Minibinder replacements against a Spirochaetota pyrophosphokinase

The target is 2-amino-4-hydroxy-6-hydroxymethyldihydropteridine pyrophosphokinase from Spirochaetota.

Target sequence: MEKVWLGLGSNKGDSSSILDSAIQELGGFLYELRRSGLWRSRARYYNDQQDFLNLAVSGFTNLTPRELLIQIHRIEANHGRDRSKEIKKGPRTLDIDILIYDQKIFAEPDLIIPHPGLAERKFALLPLLELDYELIHPGLGISLRELAACLPPQGIYPVNNNRYDWPYSE

Starting binder sequence: KELTEREKALKALKQLLKIYQDMIRGNSSPVSNSSAFKRFEELKKEFKEPAKKFKKNDPDFDKFIREQ

Folding the sequences together gives this model.
């Protein structure tokens, strides 16, 4: 079995409940599933978008990356995602990304692992660091801590902390 | 004013990612791959050196992550 790390996000509908439902569905085929807490980011592209809620999930799978992607798309569709009609950077009921699949590198037209945005996105990096502080980007050989530390503020806050003095709140 | 250590690391990271994406997509010849690998390793060093310095200067981030 291979260890995988997934990023989950939602900024449309009852996002917390949608994410909980997605985690239950992932538990149907991921073994030893673990999840991070919730992280909030501000929506920046449309006035009527709610904030994104993000989290990370880890688990073990016998599925290939392609088979895992098929299951992910099925779960997203169950929560009303229609990829043919989506606005670029618009609201999403449920997004699930394969961030890391074991130590493997895949580069197919519609399946790139590690996820190409991982190294630059705190909303993916911070939840992963919550699950495994020592995690290393398999393609770059650079720790996720080092990646997150060099990035400028991106408006990412922990939801479960209720802390007003979080240093990245601006 | 000179670039901060964080800005130096970020500049190196952006160049590193461009080369990495080209390498994994197979967009280069065998000769270009050898040159790209050398440049990739140079950029990792250019990232790591300033990263060590500013990582020490952001203790609240490390503390927060460790407490989660």
């Amino acid at each position: 079995m291979e260890k995988v790390w997934l990023g989950l996000g939602s900024n449309k509908g009852d996002s917390s409940s949608i994410l909980d439902s997605a985690i239950q569905e992932l538990g149907g085929f991921l073994y030893e599933l673990r999840r991070s807490g919730l992280w909030r980011s501000r929506a920046r592209y449309y006035n009527d978008q709610q904030d994104f809620l993000n989290l990370a999930v880890s688990g073990f799978t016998n599925l290939t990356p392609r088979e895992l992607l098929i299951q992910i798309h099925r779960i997203e569709a169950n929560h009303g995602r229609d990829r043919s009609k989506e606005i670029k950077k618009g609201p999403r009921t449920l997004d699930i990304d394969i961030l890391i699949y074991d130590q493997k590198i895949f580069a197919e037209p519609d399946l790139i692992i590690p996820h190409p945005g991982l190294a630059e996105r705190k909303f993916a990096l911070l939840p992963l660091l919550e699950l495994d502080y020592e995690l290393i980007h398999p393609g770059l050989g650079i720790s996720l801590r080092e990646l997150a530390a060099c990035l400028p503020p991106q408006g990412i806050y922990p939801v479960n902390n209720n802390r007003y003095d979080w240093p990245y709140s601006e | 004013k000179e670039l901060t250590e964080r800005e130096k690391a970020l500049k190196a990271l952006k160049q590193l990612l461009k080369i990495y994406q080209d390498m994994i997509r197979g967009n280069s010849s065998p000769v270009s791959n050898s040159s790209a690998f050398k440049r990739f390793e140079e950029l990792k060093k250019e990232f790591k050196e300033p990263a060590k310095k500013f990582k020490k200067n952001d203790p609240d981030f490390d503390k927060f992550i460790r407490e989660q």

All structures and outcomes here come from computation, not from experiment.

Candidate 1. For this binder, changing lysine 44 to arginine, phenylalanine 64 to histidine and glutamine 68 to asparagine is predicted to be roughly binding-neutral. In binder helix 3, Phe64 rests against target Trp39, Pro158, Asn161 and Trp166, whereas histidine finds no lasting partner. Arg44 keeps the contact with target Ile142 and adds a hydrogen bond to the Gly141 backbone, while the binder's last residue moves from target Glu130 to Lys122. Gains and losses may cancel. The starting design remains the baseline.

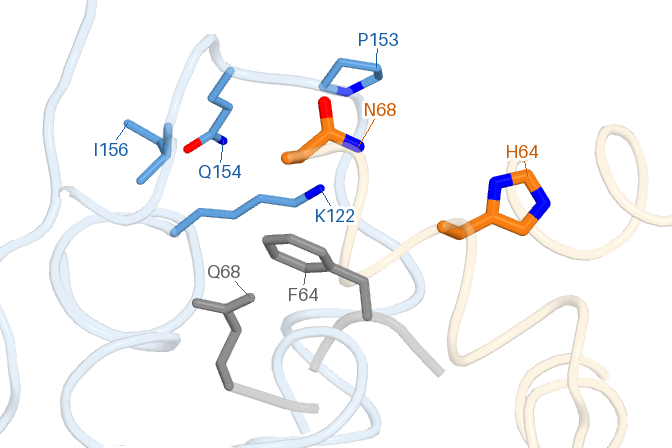
Phenylalanine 64 to histidine and glutamine 68 to asparagine, with the old binder laid onto the new pose, old side chains in gray, new ones in orange, and target Lys122, Pro153, Gln154 and Ile156 in blue. Only one of the repeated predictions is pictured each time, with dashes for its possible hydrogen bonds; the text follows the consensus of the predictions, so the two can differ.

Candidate 2. After changing lysine 14 to glutamate, leucine 17 to lysine and phenylalanine 54 to alanine, predicted binding of the target deteriorates sharply. In binder helix 1, Leu17 lies against target Ala119, Glu120 and Leu140; lysine forms a salt bridge with Glu120 but loses Ala119. In helix 2, Ala54 gives up the ring's contacts with target Ala149 and Cys150. Binder position 14 stays off the interface. The new charge pair probably cannot repay the lost nonpolar packing.

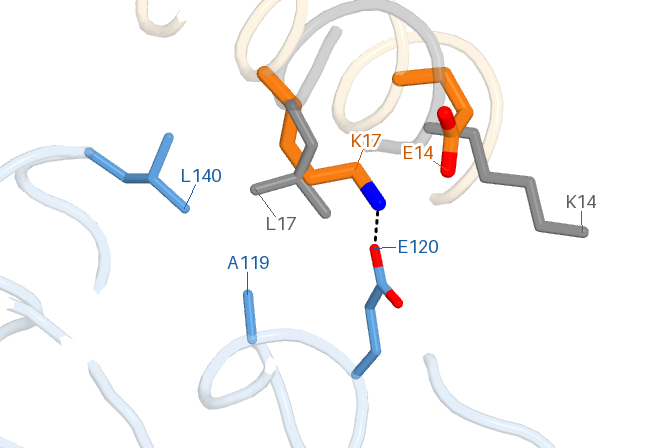
Leucine 17 to lysine and lysine 14 to glutamate, with target Ala119, Glu120 and Leu140.

Candidate 3. Checked in silico, changing arginine 6 to lysine, phenylalanine 37 to lysine and phenylalanine 64 to histidine looks like a binder upgrade. The contacts do not explain why. Binder Lys6 still touches target Cys150 but lacks arginine's hydrogen bond to the Ala149 backbone, His64 again loses the phenylalanine's packing, and position 37 has no steady partner before or after. All three replacements enter the baseline.

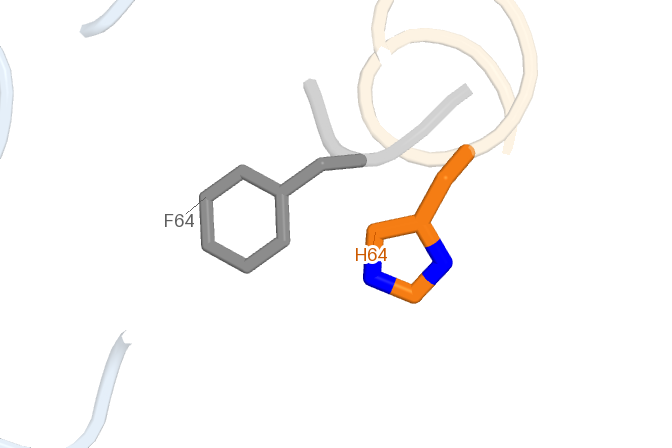
Phenylalanine 64 to histidine, with the old binder laid onto the new pose and no target residue near enough to draw.

Candidate 4. Note on leucine 13 to asparagine, lysine 48 to leucine and phenylalanine 54 to leucine: predicted binding goes down steeply. In the baseline, binder Leu13 meets target Leu147, binder Lys48 forms a salt bridge with target Glu146, and binder Phe54 covers target Ala149 and Cys150. The candidate cannot be placed reliably on the target, so its contacts are unknown. Making a hydrophobic contact polar and removing a charge pair are both plausible causes.

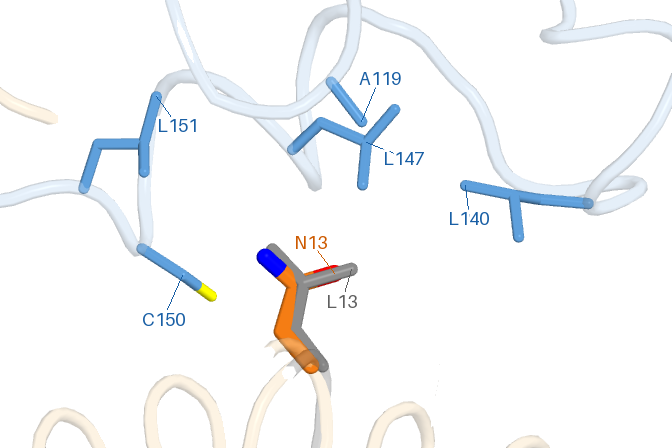
Leucine 13 to asparagine, with target Ala119, Leu140, Leu147, Cys150 and Leu151.

Candidate 5. Under the replacements leucine 10 to aspartate, isoleucine 24 to valine and isoleucine 65 to glutamine, the modelled interface becomes much weaker. Binder Leu10 grazes target Cys150, Leu151 and Pro152, and binder Ile65 leans on target Tyr133; neither polar successor holds a contact. Val24 reaches target Ala107. The binder also shifts, gaining some contacts but breaking the salt bridge from its Lys48 to target Glu146. Polar side chains seem poorly suited to these largely nonpolar patches.

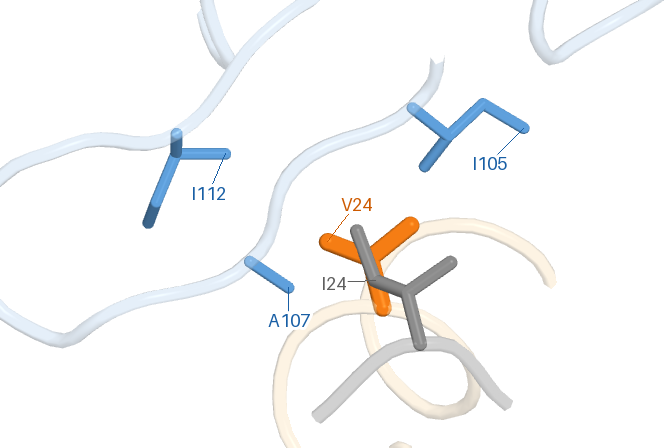
Isoleucine 24 to valine, with target Ile105, Ala107 and Ile112.

Candidate 6. Judged against the baseline, the variant carrying leucine 13 to arginine, leucine 17 to tryptophan and lysine 55 to glutamine has a far looser predicted hold on the target. No trustworthy pose emerges. The original leucines sit against target Leu147, Ala119, Glu120 and Leu140, while binder Lys55 only brushes target Glu146. A charge and a bulky ring on neighboring turns of helix 1 may keep that face from seating.

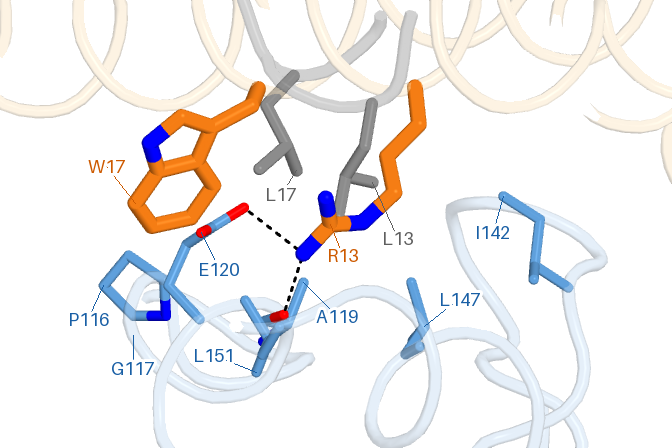
Leucine 17 to tryptophan and leucine 13 to arginine, with target residues including Ala119, Glu120, Ile142 and Leu147.

Candidate 7. For this binder, changing leucine 10 to alanine, isoleucine 24 to proline and lysine 48 to tryptophan greatly hinders predicted binding. Trp48 spreads over target Ile142, Glu146 and Cys150 but cannot form the salt bridge. Ala10 hardly reaches target Cys150, and Pro24, which may distort its helix, has no steady contact. The pose moves, parting binder Leu16 from target Leu140 and binder Leu17 from target Ala119. The added aromatic surface apparently does not compensate.

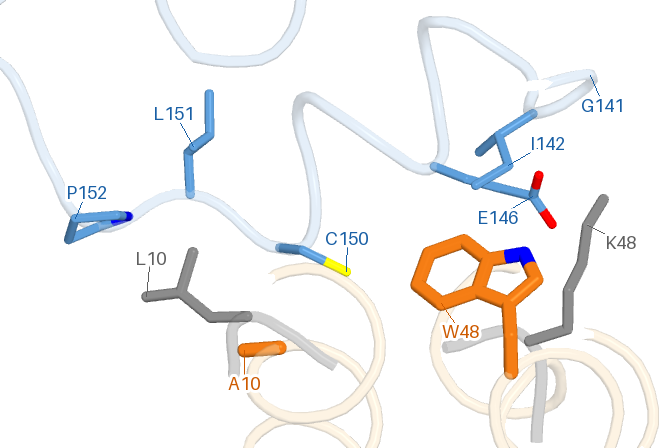
Lysine 48 to tryptophan and leucine 10 to alanine, with target residues including Ile142, Glu146, Cys150 and Pro152.

Candidate 8. After changing isoleucine 24 to valine, alanine 51 to methionine and glutamine 68 to asparagine, computed binding of the target improves. In binder helix 2, Ala51 scarcely reaches target Glu146, while the longer, flexible methionine lies along both Glu146 and Cys150. Val24 settles on target Ile105, which isoleucine only skimmed, and the previously free end of the binder meets target Tyr157. The pose shifts too, bringing binder Ile65 onto target Arg145 and Ala149 and letting the binder's Glu67 backbone hydrogen-bond to target Lys122. Val24 and Asn68 each appeared earlier without a gain, which hints at Met51 but does not isolate it. All three replacements are carried forward.

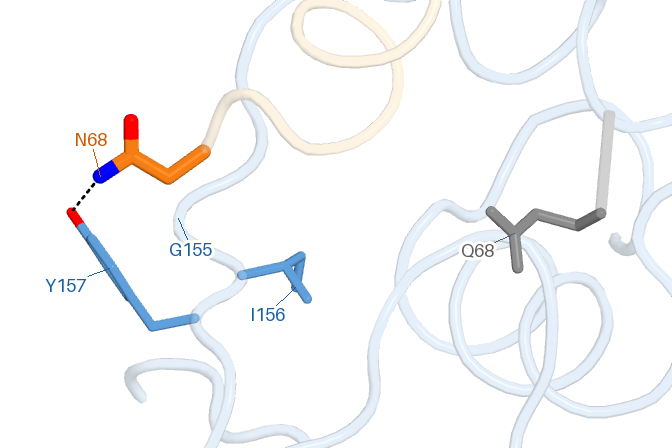
Glutamine 68 to asparagine, with the old binder laid onto the new pose, beside target Gly155, Ile156 and Tyr157.

Candidate 9. Checked in silico, changing leucine 10 to tyrosine, valine 31 to glycine and arginine 66 to tyrosine looks like an upgrade. Where Leu10 meets only target Pro152, tyrosine also covers Cys150 and Leu151. Where Arg66 meets only target Trp166, tyrosine also reaches Trp39, Leu126 and Tyr168. Binder loop position 31 remains out of contact. Elsewhere, binder Lys55 gains a salt bridge with target Glu146, and binder Phe47 leaves target Cys150. Both new rings plausibly help by covering nonpolar surface, though their shares cannot be separated. This candidate becomes the baseline.

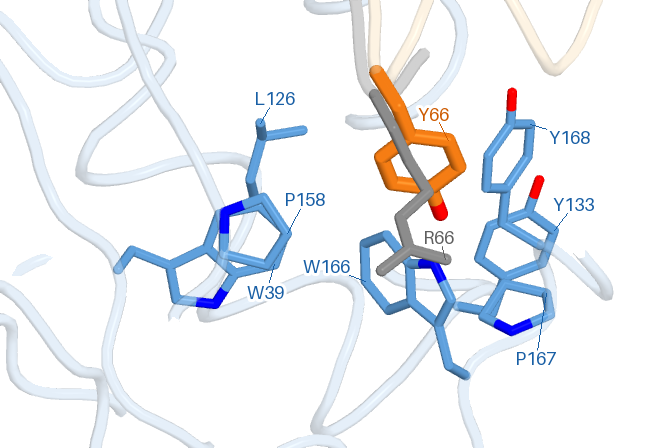
Arginine 66 to tyrosine, with target residues including Trp39, Leu126, Trp166 and Tyr168.

Candidate 10. Note on lysine 11 to isoleucine, glutamine 21 to histidine and glutamate 42 to aspartate: predicted binding essentially stays put. His21 preserves glutamine's hydrogen bond to the backbone of target Pro116 and adds some packing there, so the two side chains appear to do similar work. Binder positions 11 and 42 do not engage the target in either form. The baseline is unchanged.

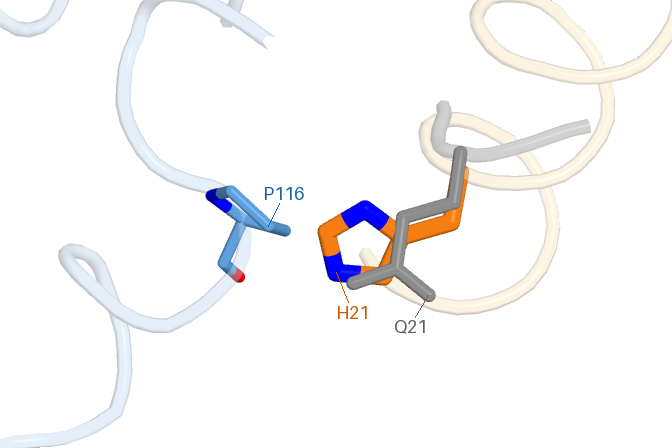
Glutamine 21 to histidine, with target Pro116.

Candidate 11. Under the replacements glutamine 15 to lysine, proline 30 to alanine and lysine 45 to alanine, the interface is expected to become neither appreciably stronger nor weaker. These binder positions, in helix 1, a loop and helix 2, have no lasting target contact before or after, which likely explains their tolerance. The replacements are not kept.

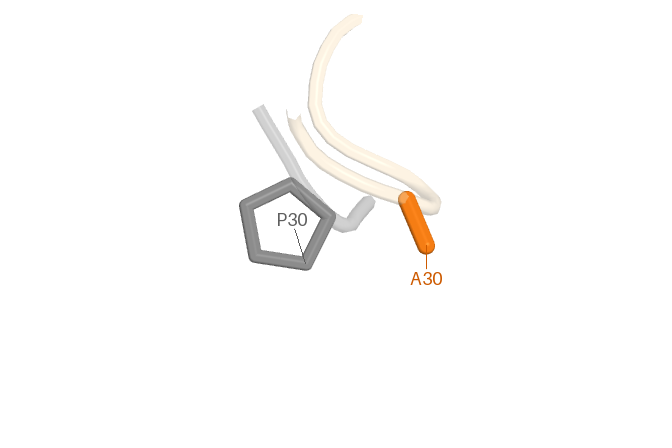
Proline 30 to alanine, with no target residue near enough to draw.

Candidate 12. Judged against the baseline, the variant carrying methionine 51 to arginine, lysine 55 to asparagine and aspartate 62 to valine has a looser modelled hold. Arg51 loses methionine's packing against target Glu146 and Cys150 and, despite its charge, does not pair with that glutamate. Asn55 drops its predecessor's salt bridge to the same residue. Val62 trades a hydrogen bond to target Tyr133 for contact with Trp166. The binder moves and helix 1 loses contacts with target Ala119, His137 and Leu140, so the cost may be spread across the interface.

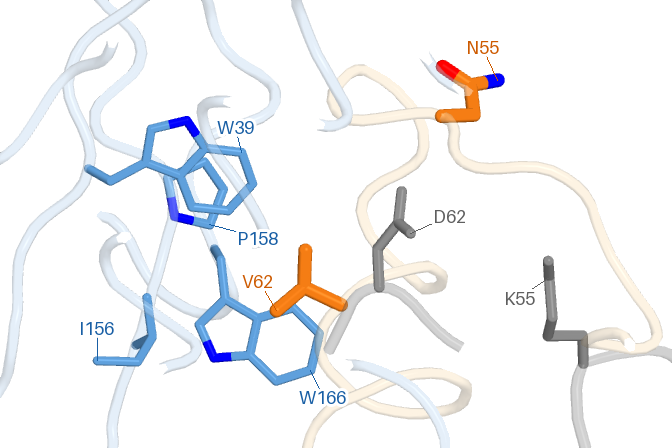
Aspartate 62 to valine and lysine 55 to asparagine, with the old binder laid onto the new pose, and target Trp39, Ile156, Pro158 and Trp166.

Candidate 13. For this binder, changing leucine 17 to tyrosine, isoleucine 65 to phenylalanine and glutamate 67 to aspartate hinders predicted binding. Yet each new residue gains partners. Tyr17 hydrogen-bonds to the target backbone at His115 and Pro116, Phe65 adds target Leu126 and Leu129, and Asp67 forms a salt bridge with target Lys122 and hydrogen bonds to the backbone from Gln154 to Ile156. Meanwhile, binder Met51 loses target Cys150, and binder His64 loses target Lys122 and Ala149. The larger rings may displace their neighbors, but the contacts alone do not account for the decline.

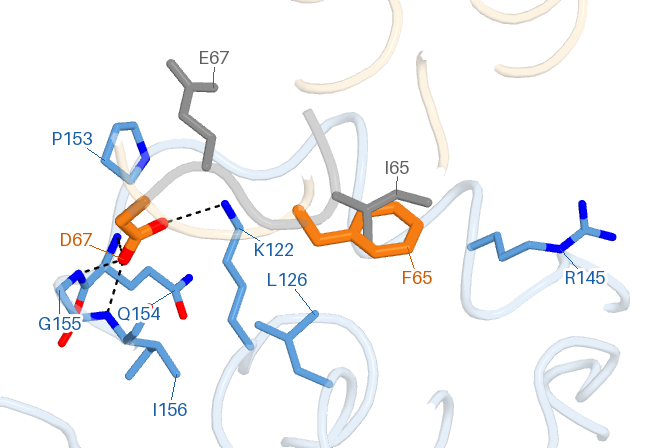
Isoleucine 65 to phenylalanine and glutamate 67 to aspartate, with target residues including Lys122, Leu126, Arg145 and Gln154.

Candidate 14. After changing tyrosine 10 to histidine, methionine 51 to isoleucine and phenylalanine 61 to tyrosine, computed binding remains comparable. His10 retains target Cys150 and Pro152 but not Leu151, Ile51 retains target Glu146 but not Cys150, and either ring at binder position 61 rests on target Ala149. Binder Lys55 and Asp62 lose their polar links, perhaps offset by new contacts from binder Leu13 and Lys44. The baseline stands.

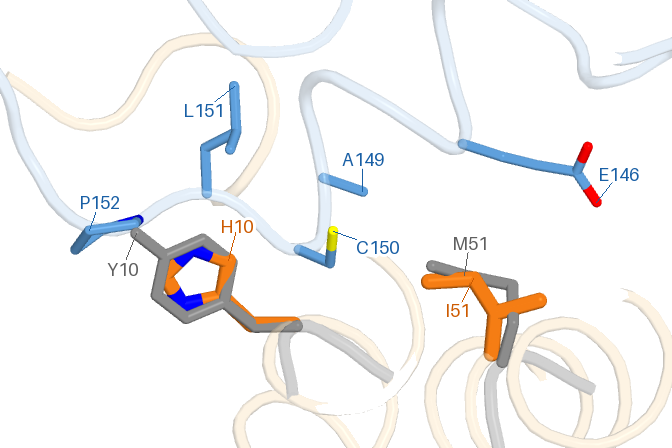
Tyrosine 10 to histidine and methionine 51 to isoleucine, with target Glu146, Ala149, Cys150, Leu151 and Pro152.

Candidate 15. Checked in silico, changing tyrosine 20 to isoleucine, methionine 51 to tyrosine and lysine 63 to leucine looks like a major downgrade. In binder helix 1, Tyr20 spans target His137, Gly139 and Leu140, whereas isoleucine reaches only Gly139. Tyr51 adds target Ala149 and a hydrogen bond to the Cys150 backbone, but binder Phe54 loses its own place on Ala149, and binder Leu16 leaves target Leu140. Binder position 63 stays unengaged. Poorer coverage of the target loop, crowding along helix 2, or both could be responsible.

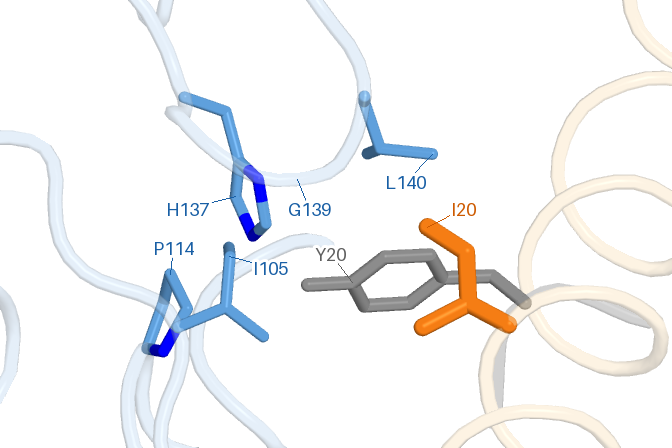
Tyrosine 20 to isoleucine, with target Ile105, Pro114, His137, Gly139 and Leu140.

Candidate 16. Note on serine 28 to valine, lysine 45 to alanine and glutamate 67 to serine: predicted binding stays about level. In the binder's tail, Ser67 keeps the backbone hydrogen bond to target Lys122 and also bonds to it through the side chain, but loses Pro153. Binder positions 28 and 45 remain off the interface. The salt bridge from binder Lys55 to target Glu146 disappears without evident cost, as in candidate 14, suggesting that it is dispensable. The baseline is retained.

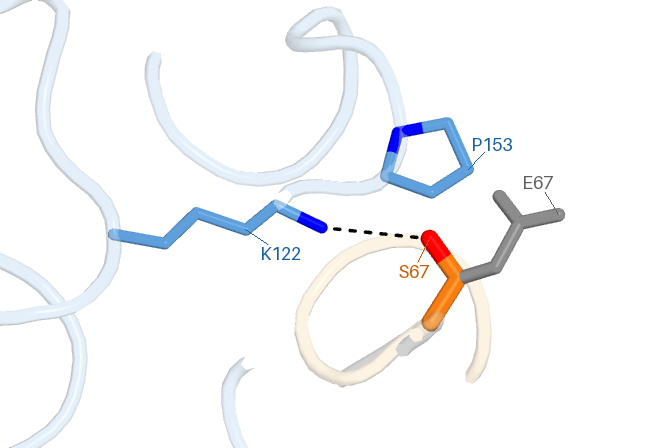
Glutamate 67 to serine, with target Lys122 and Pro153.

The best design overall is candidate 9, which has a confidently modelled interface and is predicted to bind far better than the start. It accumulates Lys6, Lys37 and His64 from candidate 3, Val24, Met51 and Asn68 from candidate 8, and its own Tyr10, Gly31 and Tyr66.

Final binder sequence: KELTEKEKAYKALKQLLKIYQDMVRGNSSPGSNSSAKKRFEELKKEFKEPMKKFKKNDPDFDKHIYEN

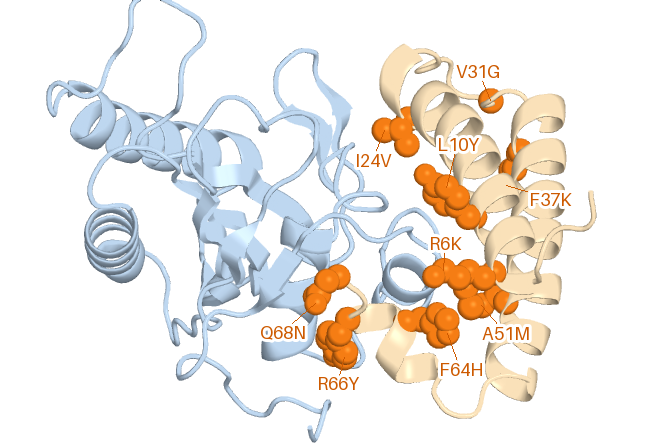
The whole final complex, with the target in pale blue, the binder in pale orange, and side chains that differ from the start as orange spheres.

Because the replacements come in groups, preferences at single positions are inferences. On binder helix 1, the predictions favor a closely fitted, mostly nonpolar face: a ring at position 10 over target Cys150 and Pro152, leucines at 13, 16 and 17 against target Leu147, Leu140 and Ala119, and tyrosine at 20 across the target loop from His137 to Leu140. Glutamine or histidine at binder position 21 can supply the hydrogen bond to target Pro116.

On helix 2, they favor phenylalanines at 47 and 54 and a medium-sized hydrophobic residue such as methionine at 51, together covering target Ile142, Glu146, Ala149 and Cys150, with binder Lys48 pairing with that glutamate. On helix 3, they favor isoleucine at 65 and tyrosine at 66, the latter set among target Trp39, Leu126, Trp166 and Tyr168, while the nearby binder backbone bonds to target Lys122. Noncontacting binder positions such as 11, 15, 28, 30, 42 and 45 tolerate the replacements tried.

The predictions disfavor designs that put charge at binder positions 10, 13, 17 or 51, bulky rings at 17 or 51, or proline at 24, and designs that give up Tyr20, Lys48 or Phe54. They generally favor keeping the existing nonpolar fit over adding hydrogen bonds or salt bridges that disturb it.